Q: The target is a bacterial LUD domain-containing protein, possibly just one domain of it: MEDKYKKIIKNFEKKEYEVSFFETIENAVDYLEQSIVGKNIGFGDSLTLDYINLKEKLSLKNNVIDPGVCKNTEEFIETARKCLTTNIFITSVNAATESGELINIDDTGNRIAGSLFGHDKVYFIIGLNKLTLNLDDAINRARNLAAPLNARRLKLKTPCAISEIKCYDCSSKSRICNGMMIYYKKMNNIKMEIILINENLGY

The starting binder is a nanobody, numbered sequentially along its chain: QVQLVESGGGLVQPRGSLRLSCAASGFTAFIRLMSWYRQAPGKEREMVSTINARDGETNYSDSVKGRFTISRDNAKNTVYLHMNSLKPEDTAVYYCNAVTPYGSPWGQGTQVTVSS

Predicted starting complex, target first:
């Protein structure tokens, strides 16, 4: 493990997160599958679908609740509400800083809400492509790279999806970057673990 | 980088007890989680119990819950499986596994046989 990642891990640990580093997605999934047994698990990040078989593997020994696979708004809202009080909540972030800040932008609010409250433990799954030098760079990444790429993936008609990938600070009815959370430190009275993976994951 | 050696297997009567040991050596500071698995003849390897290296949280399969206890001795880098109320169905090769950032090595296994 490179010395820069040791410093990043130490910085997050100083902010009371547990941090686990893995070289590959397979190693991280092995850890999660063995660590999480007999739990209700809520998901808040659709990019966790990039982890081939994570939800399937976890469902063998757990009850998985994922609003990201719902086909209509009524089902999504009901499922997302159930995710807010599961034992475990699993999500990702739009950016993380080397000094230990996390940043999420959310459309519906369920991903941010679930990451803050209601669970025994939250896992943040973070690929190294999400790391930024400082908070300004993290905000810029979240607004001008991650959110526009998501809008394009969802085939939305926002300026950031149909034009150059950057934020135009639009008022489109299709806007998905509706709220931003900056996590300065682990929330009190909840366990939070960062799963840092030496691969590119999501946007 | 991490090597695992299981011991303590053997032949035991039903309702008997046995303690398995898994000694870890090498870069043991990287171990995040240690587990016991077992494989009976003609069956797939299955999880028996896990213990988190950081906080000591444990998990058990339903088939052993209440009868088996996983524990560890950090000073010896050794994980134990205390098996009580043994049944013929517990007959298997028992394997130790350790999850690290760089891979999840297995031990060679130790045979447990519960006879009538």

Where do they meet?

A: The target offers a helical face with Asn27, Asp30, Tyr31, Gln34 and Ser35, and a strand running from Glu18 to Phe22. Met1, Glu23, Val37, Lys61, Lys191 and Glu193 lie around them. The nanobody uses all three CDR loops and some framework. Every structure and binding change here is computed rather than measured.

Q: How would L33Y with N97G change the interaction?

A: It is predicted to weaken it greatly. In the starting binder, CDR1's Leu33 rests against target Tyr31, Gln34 and Ser35, while CDR3's Asn97 hydrogen-bonds to Gln34. The variant has no reliable modelled placement, so its contacts are unknown. Crowding by tyrosine or the loss of asparagine's amide could be responsible.

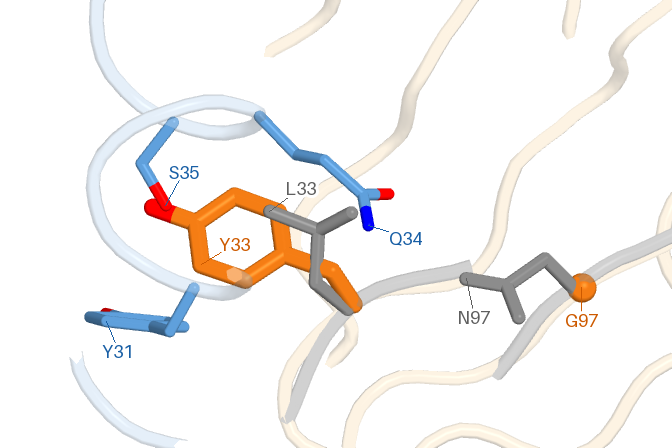
L33Y and N97G laid onto the earlier pose by target Tyr31, Gln34 and Ser35, with old side chains gray, new ones orange and target residues blue. The close-ups each come from a single predicted structure, whose polar contacts are dashed; only those that persist from model to model count as bonds in the text.

Q: What do V99I and Y102T, both in CDR3, do to affinity?

A: They lower predicted affinity. Isoleucine extends valine's contact with target Tyr31 to Asp30 and Gln34. Threonine still touches target Glu23 but lacks tyrosine's hydrogen bond to the Met1 backbone. New hydrogen bonds elsewhere evidently don't compensate, and neither edit can be singled out.

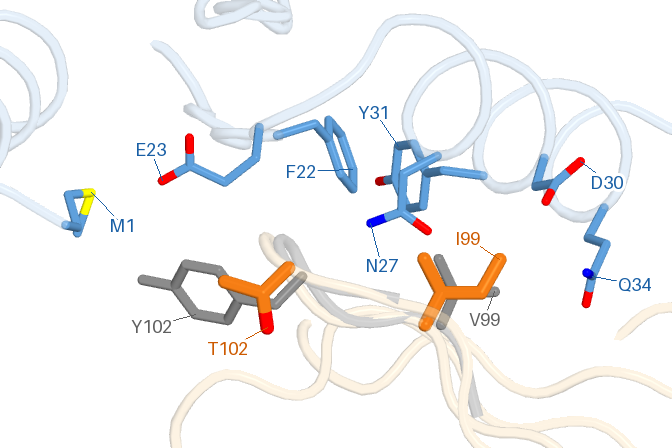
V99I and Y102T with target Met1, Glu23, Asp30, Tyr31 and Gln34.

Q: Where does D55S with G103N stand against the current lead?

A: Behind it in predicted binding. Serine removes a CDR2 negative charge close to target Glu18, and binder Arg54 gains a salt bridge to target Glu13. Position 103 in CDR3 only grazes target Asn27 either way. These changes look harmless or helpful, so the contacts don't explain the decline.

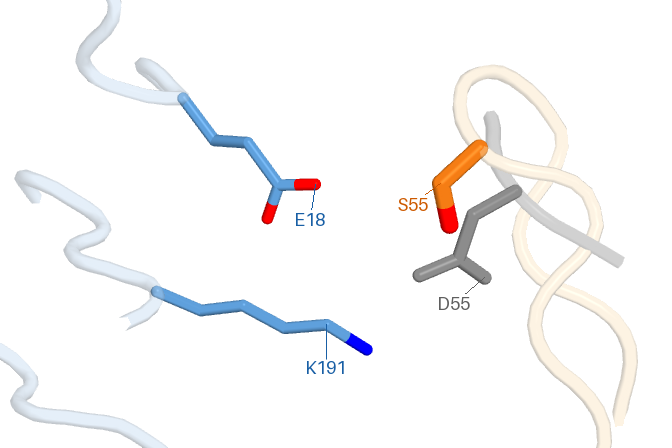
D55S with target Glu18 and Lys191.

Q: Is T50N a tighter or looser binder?

A: Looser, as modelled. Both side chains at this CDR2 position hydrogen-bond to the backbone of target Gln34, but only threonine also packs against that residue. Binder Leu33 loses touch with target Ser35 too. Although binder Tyr37 gains a hydrogen bond to Gln34, threonine's compact, branched shape seems to fit better.

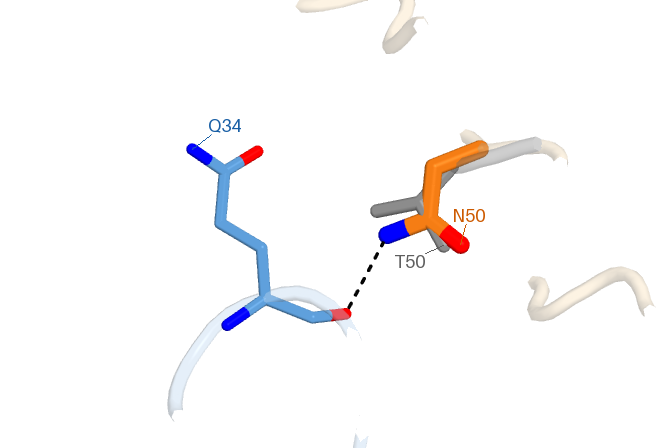
T50N with target Gln34.

Q: Were the binder to carry R54L and N59P in CDR2, how would it fare?

A: Likely worse, by the prediction. Leucine keeps arginine's contact with target Glu18 but not its hydrogen bond to the Val19 backbone. Proline stays against target Val37 but drops asparagine's bond to the Ser35 backbone. Neither new side chain can donate a hydrogen bond, which may outweigh the bonds gained nearby.

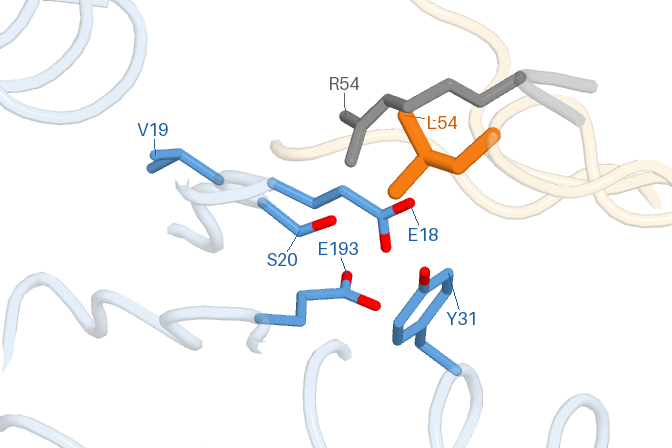
R54L with target Glu18, Val19, Ser20 and Glu193.

Q: How would F30S change the interaction?

A: It is predicted to strengthen it, so this candidate becomes the current lead. Neither residue at this CDR1 position makes lasting contact with the target, and binder Tyr102 even loses its bond to target Met1. The contacts offer no explanation, though the loop's shape might be affected.

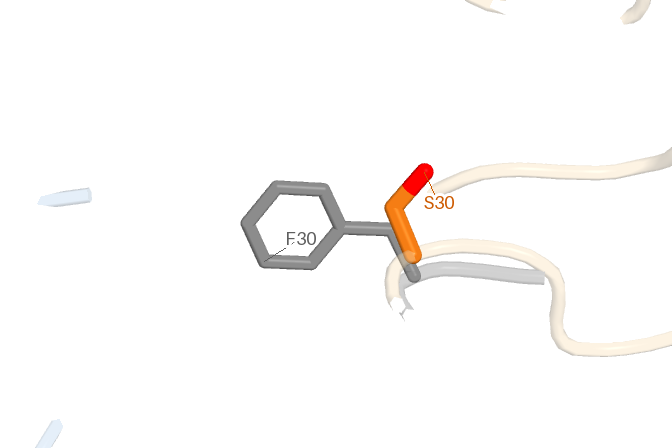
F30S, with no target residue close enough to draw.

Q: What do R32Y and G103S do to affinity?

A: They raise predicted affinity, and both are carried forward. In CDR1, Arg32 packs only against target Tyr31. Tyrosine adds Ser20 and Phe22 and hydrogen-bonds to the Phe21 backbone, spanning helix and strand. Position 103 still just brushes target Asn27. Elsewhere, binder Arg54, Thr100 and Tyr102 gain hydrogen bonds to target Tyr31, Asn27 and Met1, respectively. A ring among the target's aromatics is the plausible cause, but the edits aren't separated.

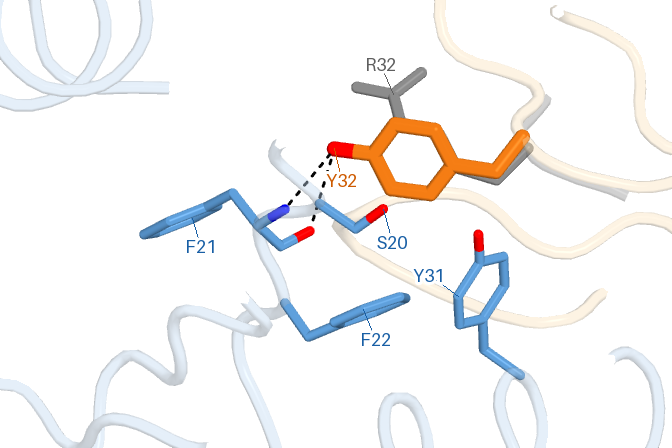
R32Y with target Ser20, Phe21, Phe22 and Tyr31.

Q: Where does V99I with T100V stand against the current lead?

A: Behind it, as computed. Ile99 again reaches target Asp30 and Gln34 as well as Tyr31. Its CDR3 neighbor loses a backbone hydrogen bond to target Asn27 on becoming valine, perhaps because the loop shifts. Both candidates with Ile99 decline despite its wider contact, though each has a second edit.

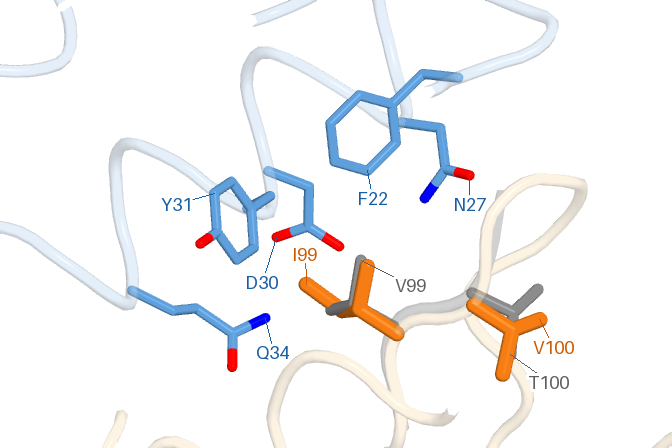
V99I and T100V with target Phe22, Asn27, Asp30, Tyr31 and Gln34.

Q: Is Y102W tighter or looser?

A: Neither; predicted affinity about matches the current lead, which stays. Tryptophan retains the packing against target Glu23 but gives up tyrosine's packing and hydrogen bond with Met1. That suggests Met1 is dispensable, at least while a large ring lies against Glu23.

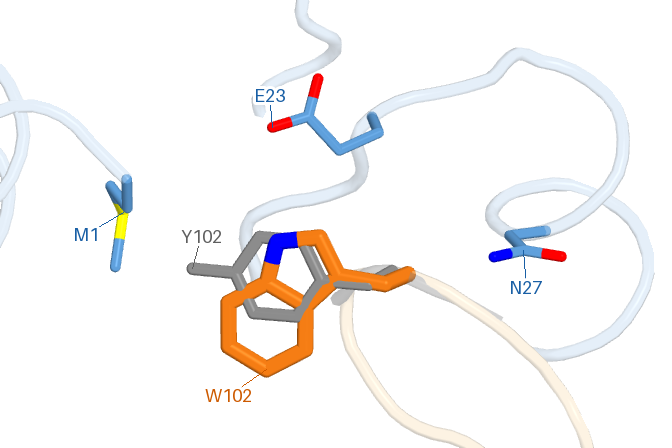
Y102W with target Met1, Glu23 and Asn27.

Q: Were the binder to carry S35N and P101W, how would it fare?

A: Far worse, according to the model. Binder position 35 in CDR1 still hydrogen-bonds to target Gln34. In CDR3, tryptophan keeps proline's contacts with target Phe21 and Glu23 and adds Met1, but the backbone bond to Asn27 goes. Binder Thr50 also parts from target Gln34, and Asn59 from Val37. The larger side chains may unseat the binder.

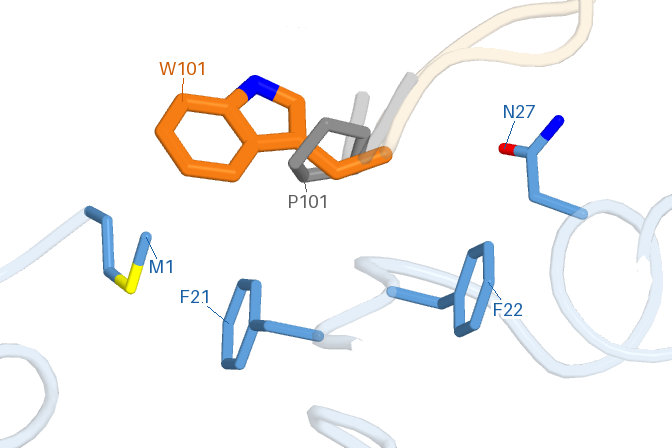
P101W with target Met1, Phe21, Phe22 and Asn27.

Q: How would A29S change the interaction?

A: It likely wouldn't change predicted binding, and it isn't adopted here. This CDR1 position has no steady target contact as alanine or serine. Binder Leu33 slips off target Ser35 at no apparent cost.

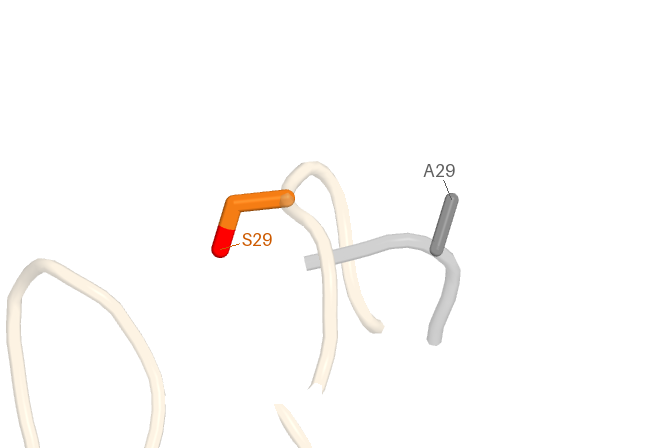
A29S, with the old binder laid onto the new pose and no target residue close enough to draw.

Q: What do V99S and Y102R do to affinity?

A: They lower predicted affinity sharply. Serine largely forfeits valine's hydrophobic contact with target Tyr31. Arginine leaves target Met1 and touches Glu23 without forming a salt bridge. Its backbone bonds to target Asn27, but binder Thr100 and Pro101 lose their bonds there, and Ser104 loses its bond to target Asp30. CDR3 as a whole appears to sit less well.

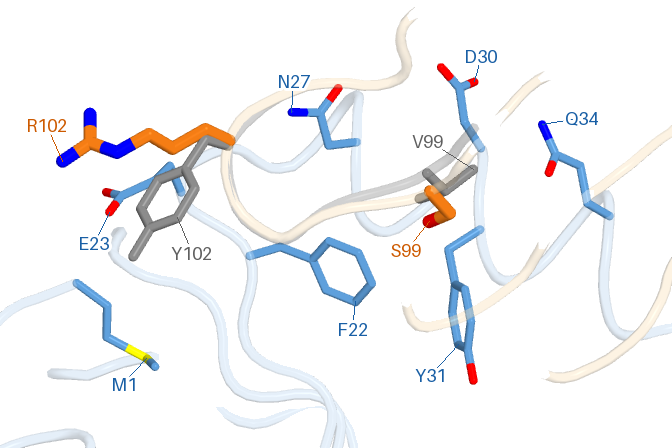
Y102R and V99S with target Met1, Glu23, Asn27, Asp30 and Tyr31.

Q: Where does Y32E with S103T stand against the current lead?

A: Far behind in predicted binding. Glutamate still touches target Phe22 and Tyr31 but loses Ser20 and the bond to the Phe21 backbone. Threonine, like serine, hardly reaches target Asn27. The likelier cause is a carboxylate beside aromatic rings, normally unable to donate a hydrogen bond, though it isn't tested alone.

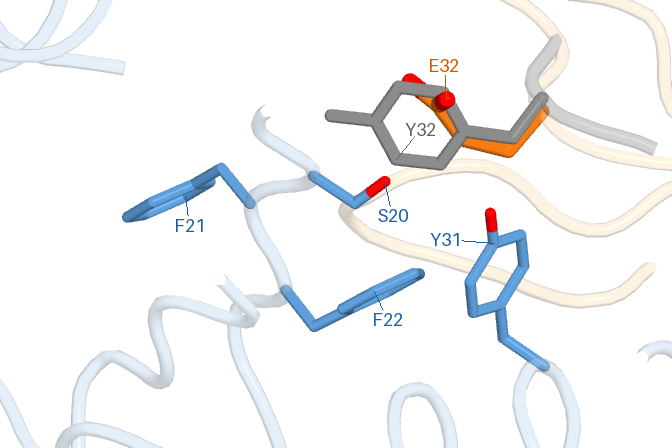
Y32E with target Ser20, Phe21, Phe22 and Tyr31.

Q: Is A29S with N52I tighter or looser?

A: Tighter, as predicted, and this pair joins the current lead. Ser29 remains away from the target. In CDR2, Asn52 only skims target Tyr31, whereas isoleucine packs against target Ser35. Binder Asp55 gains a salt bridge to target Lys191, and Asn59 bonds to the Gln34 backbone as Thr50 stops doing so. Binder Arg54 loses its bond to Tyr31. Since A29S alone is neutral, N52I probably supplies the gain by filling space beside the helix.

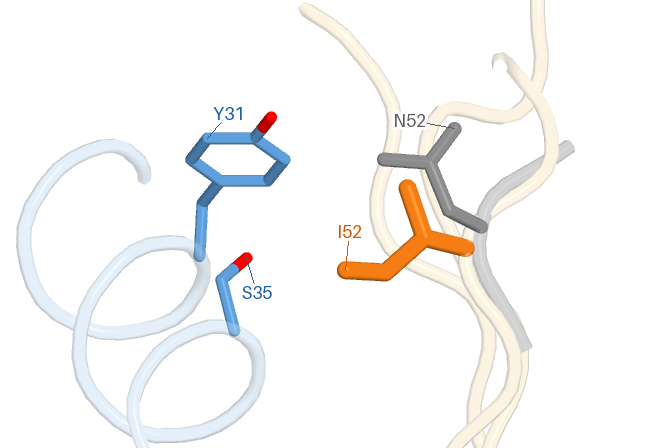
N52I with target Tyr31 and Ser35.

Q: Were the binder to carry I52Y, how would it fare?

A: Much worse, in the prediction. Tyrosine packs against target Ser35 and even hydrogen-bonds to it. However, binder Met47 loses target Lys61, Thr50 loses Gln34, and Asp55 loses Lys191. The ring seems too large for a space that suits isoleucine, so one new bond comes at the expense of the surrounding fit.

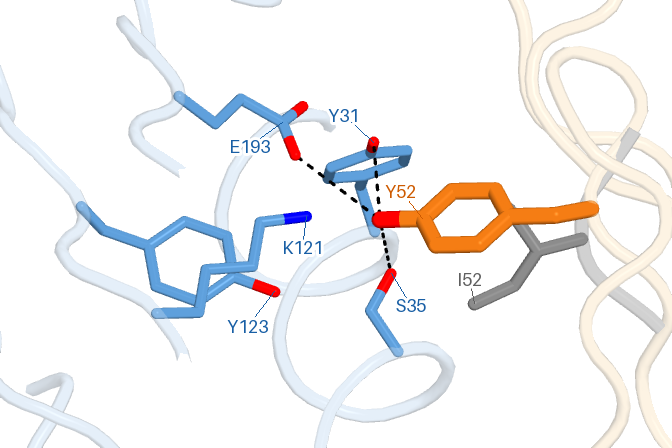
I52Y with target Tyr31, Ser35, Lys121, Tyr123 and Glu193.

Q: How would S30F with Y32K change the interaction?

A: It is expected to weaken it greatly. Phe30 still makes no lasting contact, but it undoes an earlier favorable edit. Lysine touches target Phe22 and Tyr31 while missing Ser20 and the Phe21 backbone, and binder Asp55's salt bridge disappears. Both edits may contribute. Arginine, glutamate and lysine at position 32 all lack tyrosine's hydrogen bond to Phe21.

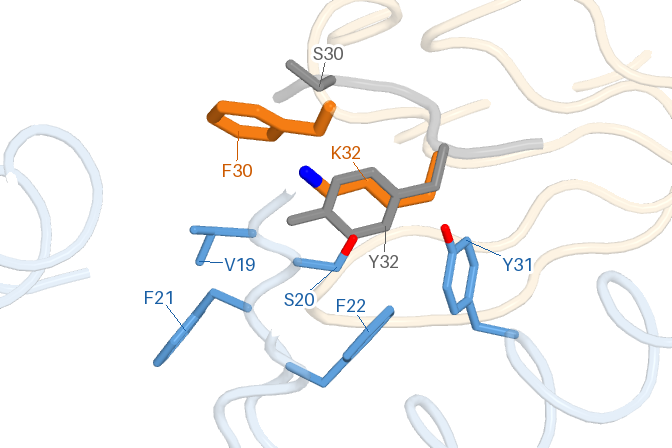
Y32K and S30F with target Ser20, Phe21, Phe22 and Tyr31.

Q: What do R54S and P101V do to affinity?

A: They lower predicted affinity drastically. In the current lead, Arg54 forms salt bridges with target Glu18 and Glu193 and hydrogen-bonds to Ser20 and the Val19 backbone. Pro101 lies against target Phe21, with backbone bonds to Glu23 and Asn27. The model cannot place the variant with confidence. Losing arginine's charge and reach, proline's rigidity, or both could explain this.

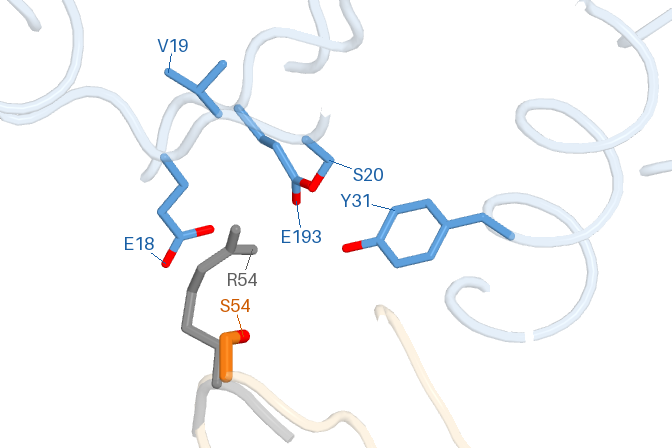
R54S laid onto the earlier pose, with target Glu18, Val19, Ser20 and Glu193.

Q: Where does S104Y stand against the current lead?

A: Far behind in modelled binding. CDR3's Ser104 hydrogen-bonds to target Asn27 and Asp30, while tyrosine merely leans on Asp30. Binder Asp55 also loses its salt bridge to target Lys191. This polar spot apparently needs a hydroxyl close to the backbone, and tyrosine holds its own too far out.

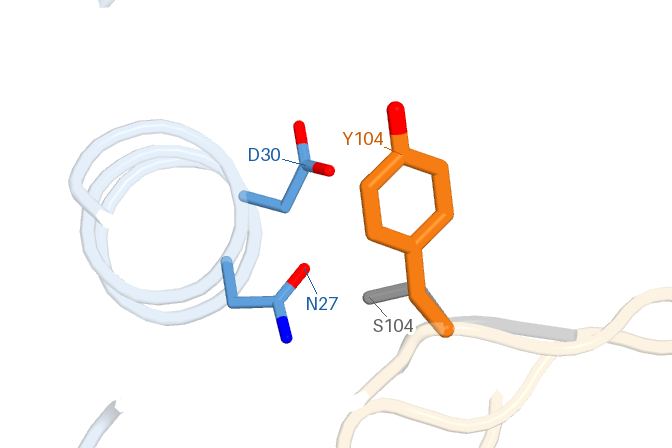
S104Y with target Asn27 and Asp30.

Q: Which design is best overall?

A: The one carrying A29S, F30S, R32Y, N52I and G103S. It has a confidently modelled interface and is predicted to bind far better than the start: QVQLVESGGGLVQPRGSLRLSCAASGFTSSIYLMSWYRQAPGKEREMVSTIIARDGETNYSDSVKGRFTISRDNAKNTVYLHMNSLKPEDTAVYYCNAVTPYSSPWGQGTQVTVSS

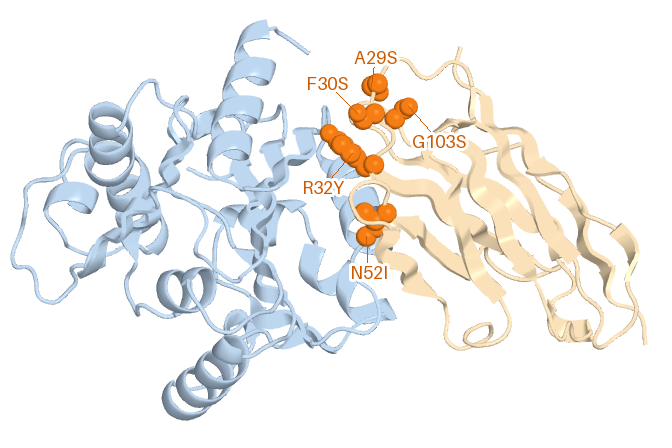
The final complex, with the target pale blue, the binder pale orange and side chains that differ from the start as orange spheres.

Q: What does this target want from a binder?

A: The predictions favor tyrosine at binder position 32, joining target Phe22 and Tyr31 while bonding to the strand's backbone. Along the helix, they favor moderately sized hydrophobic side chains at Leu33, Ile52 and Val99, with binder Ser35, Thr50, Asn59 and Asn97 around target Gln34. Framework Tyr37 and Met47 add packing.

Charge suits the strand region, where binder Arg54 meets target Glu18 and Glu193, and Asp55 meets Lys191. In CDR3, the preferred design has Thr100 and Pro101 presenting their backbone to target Asn27, a large aromatic at 102 against Glu23, and a small hydroxyl at 104. Away from the contacts, serine is favored over phenylalanine at 30.

The predictions disfavor tyrosine at 52 or 104 and asparagine at 50. Less certainly, because those edits come in pairs, they disfavor charge at 32, bulky rings at 33 or 101, and losing Arg54. An extra contact seems of little value if it disturbs the surrounding fit.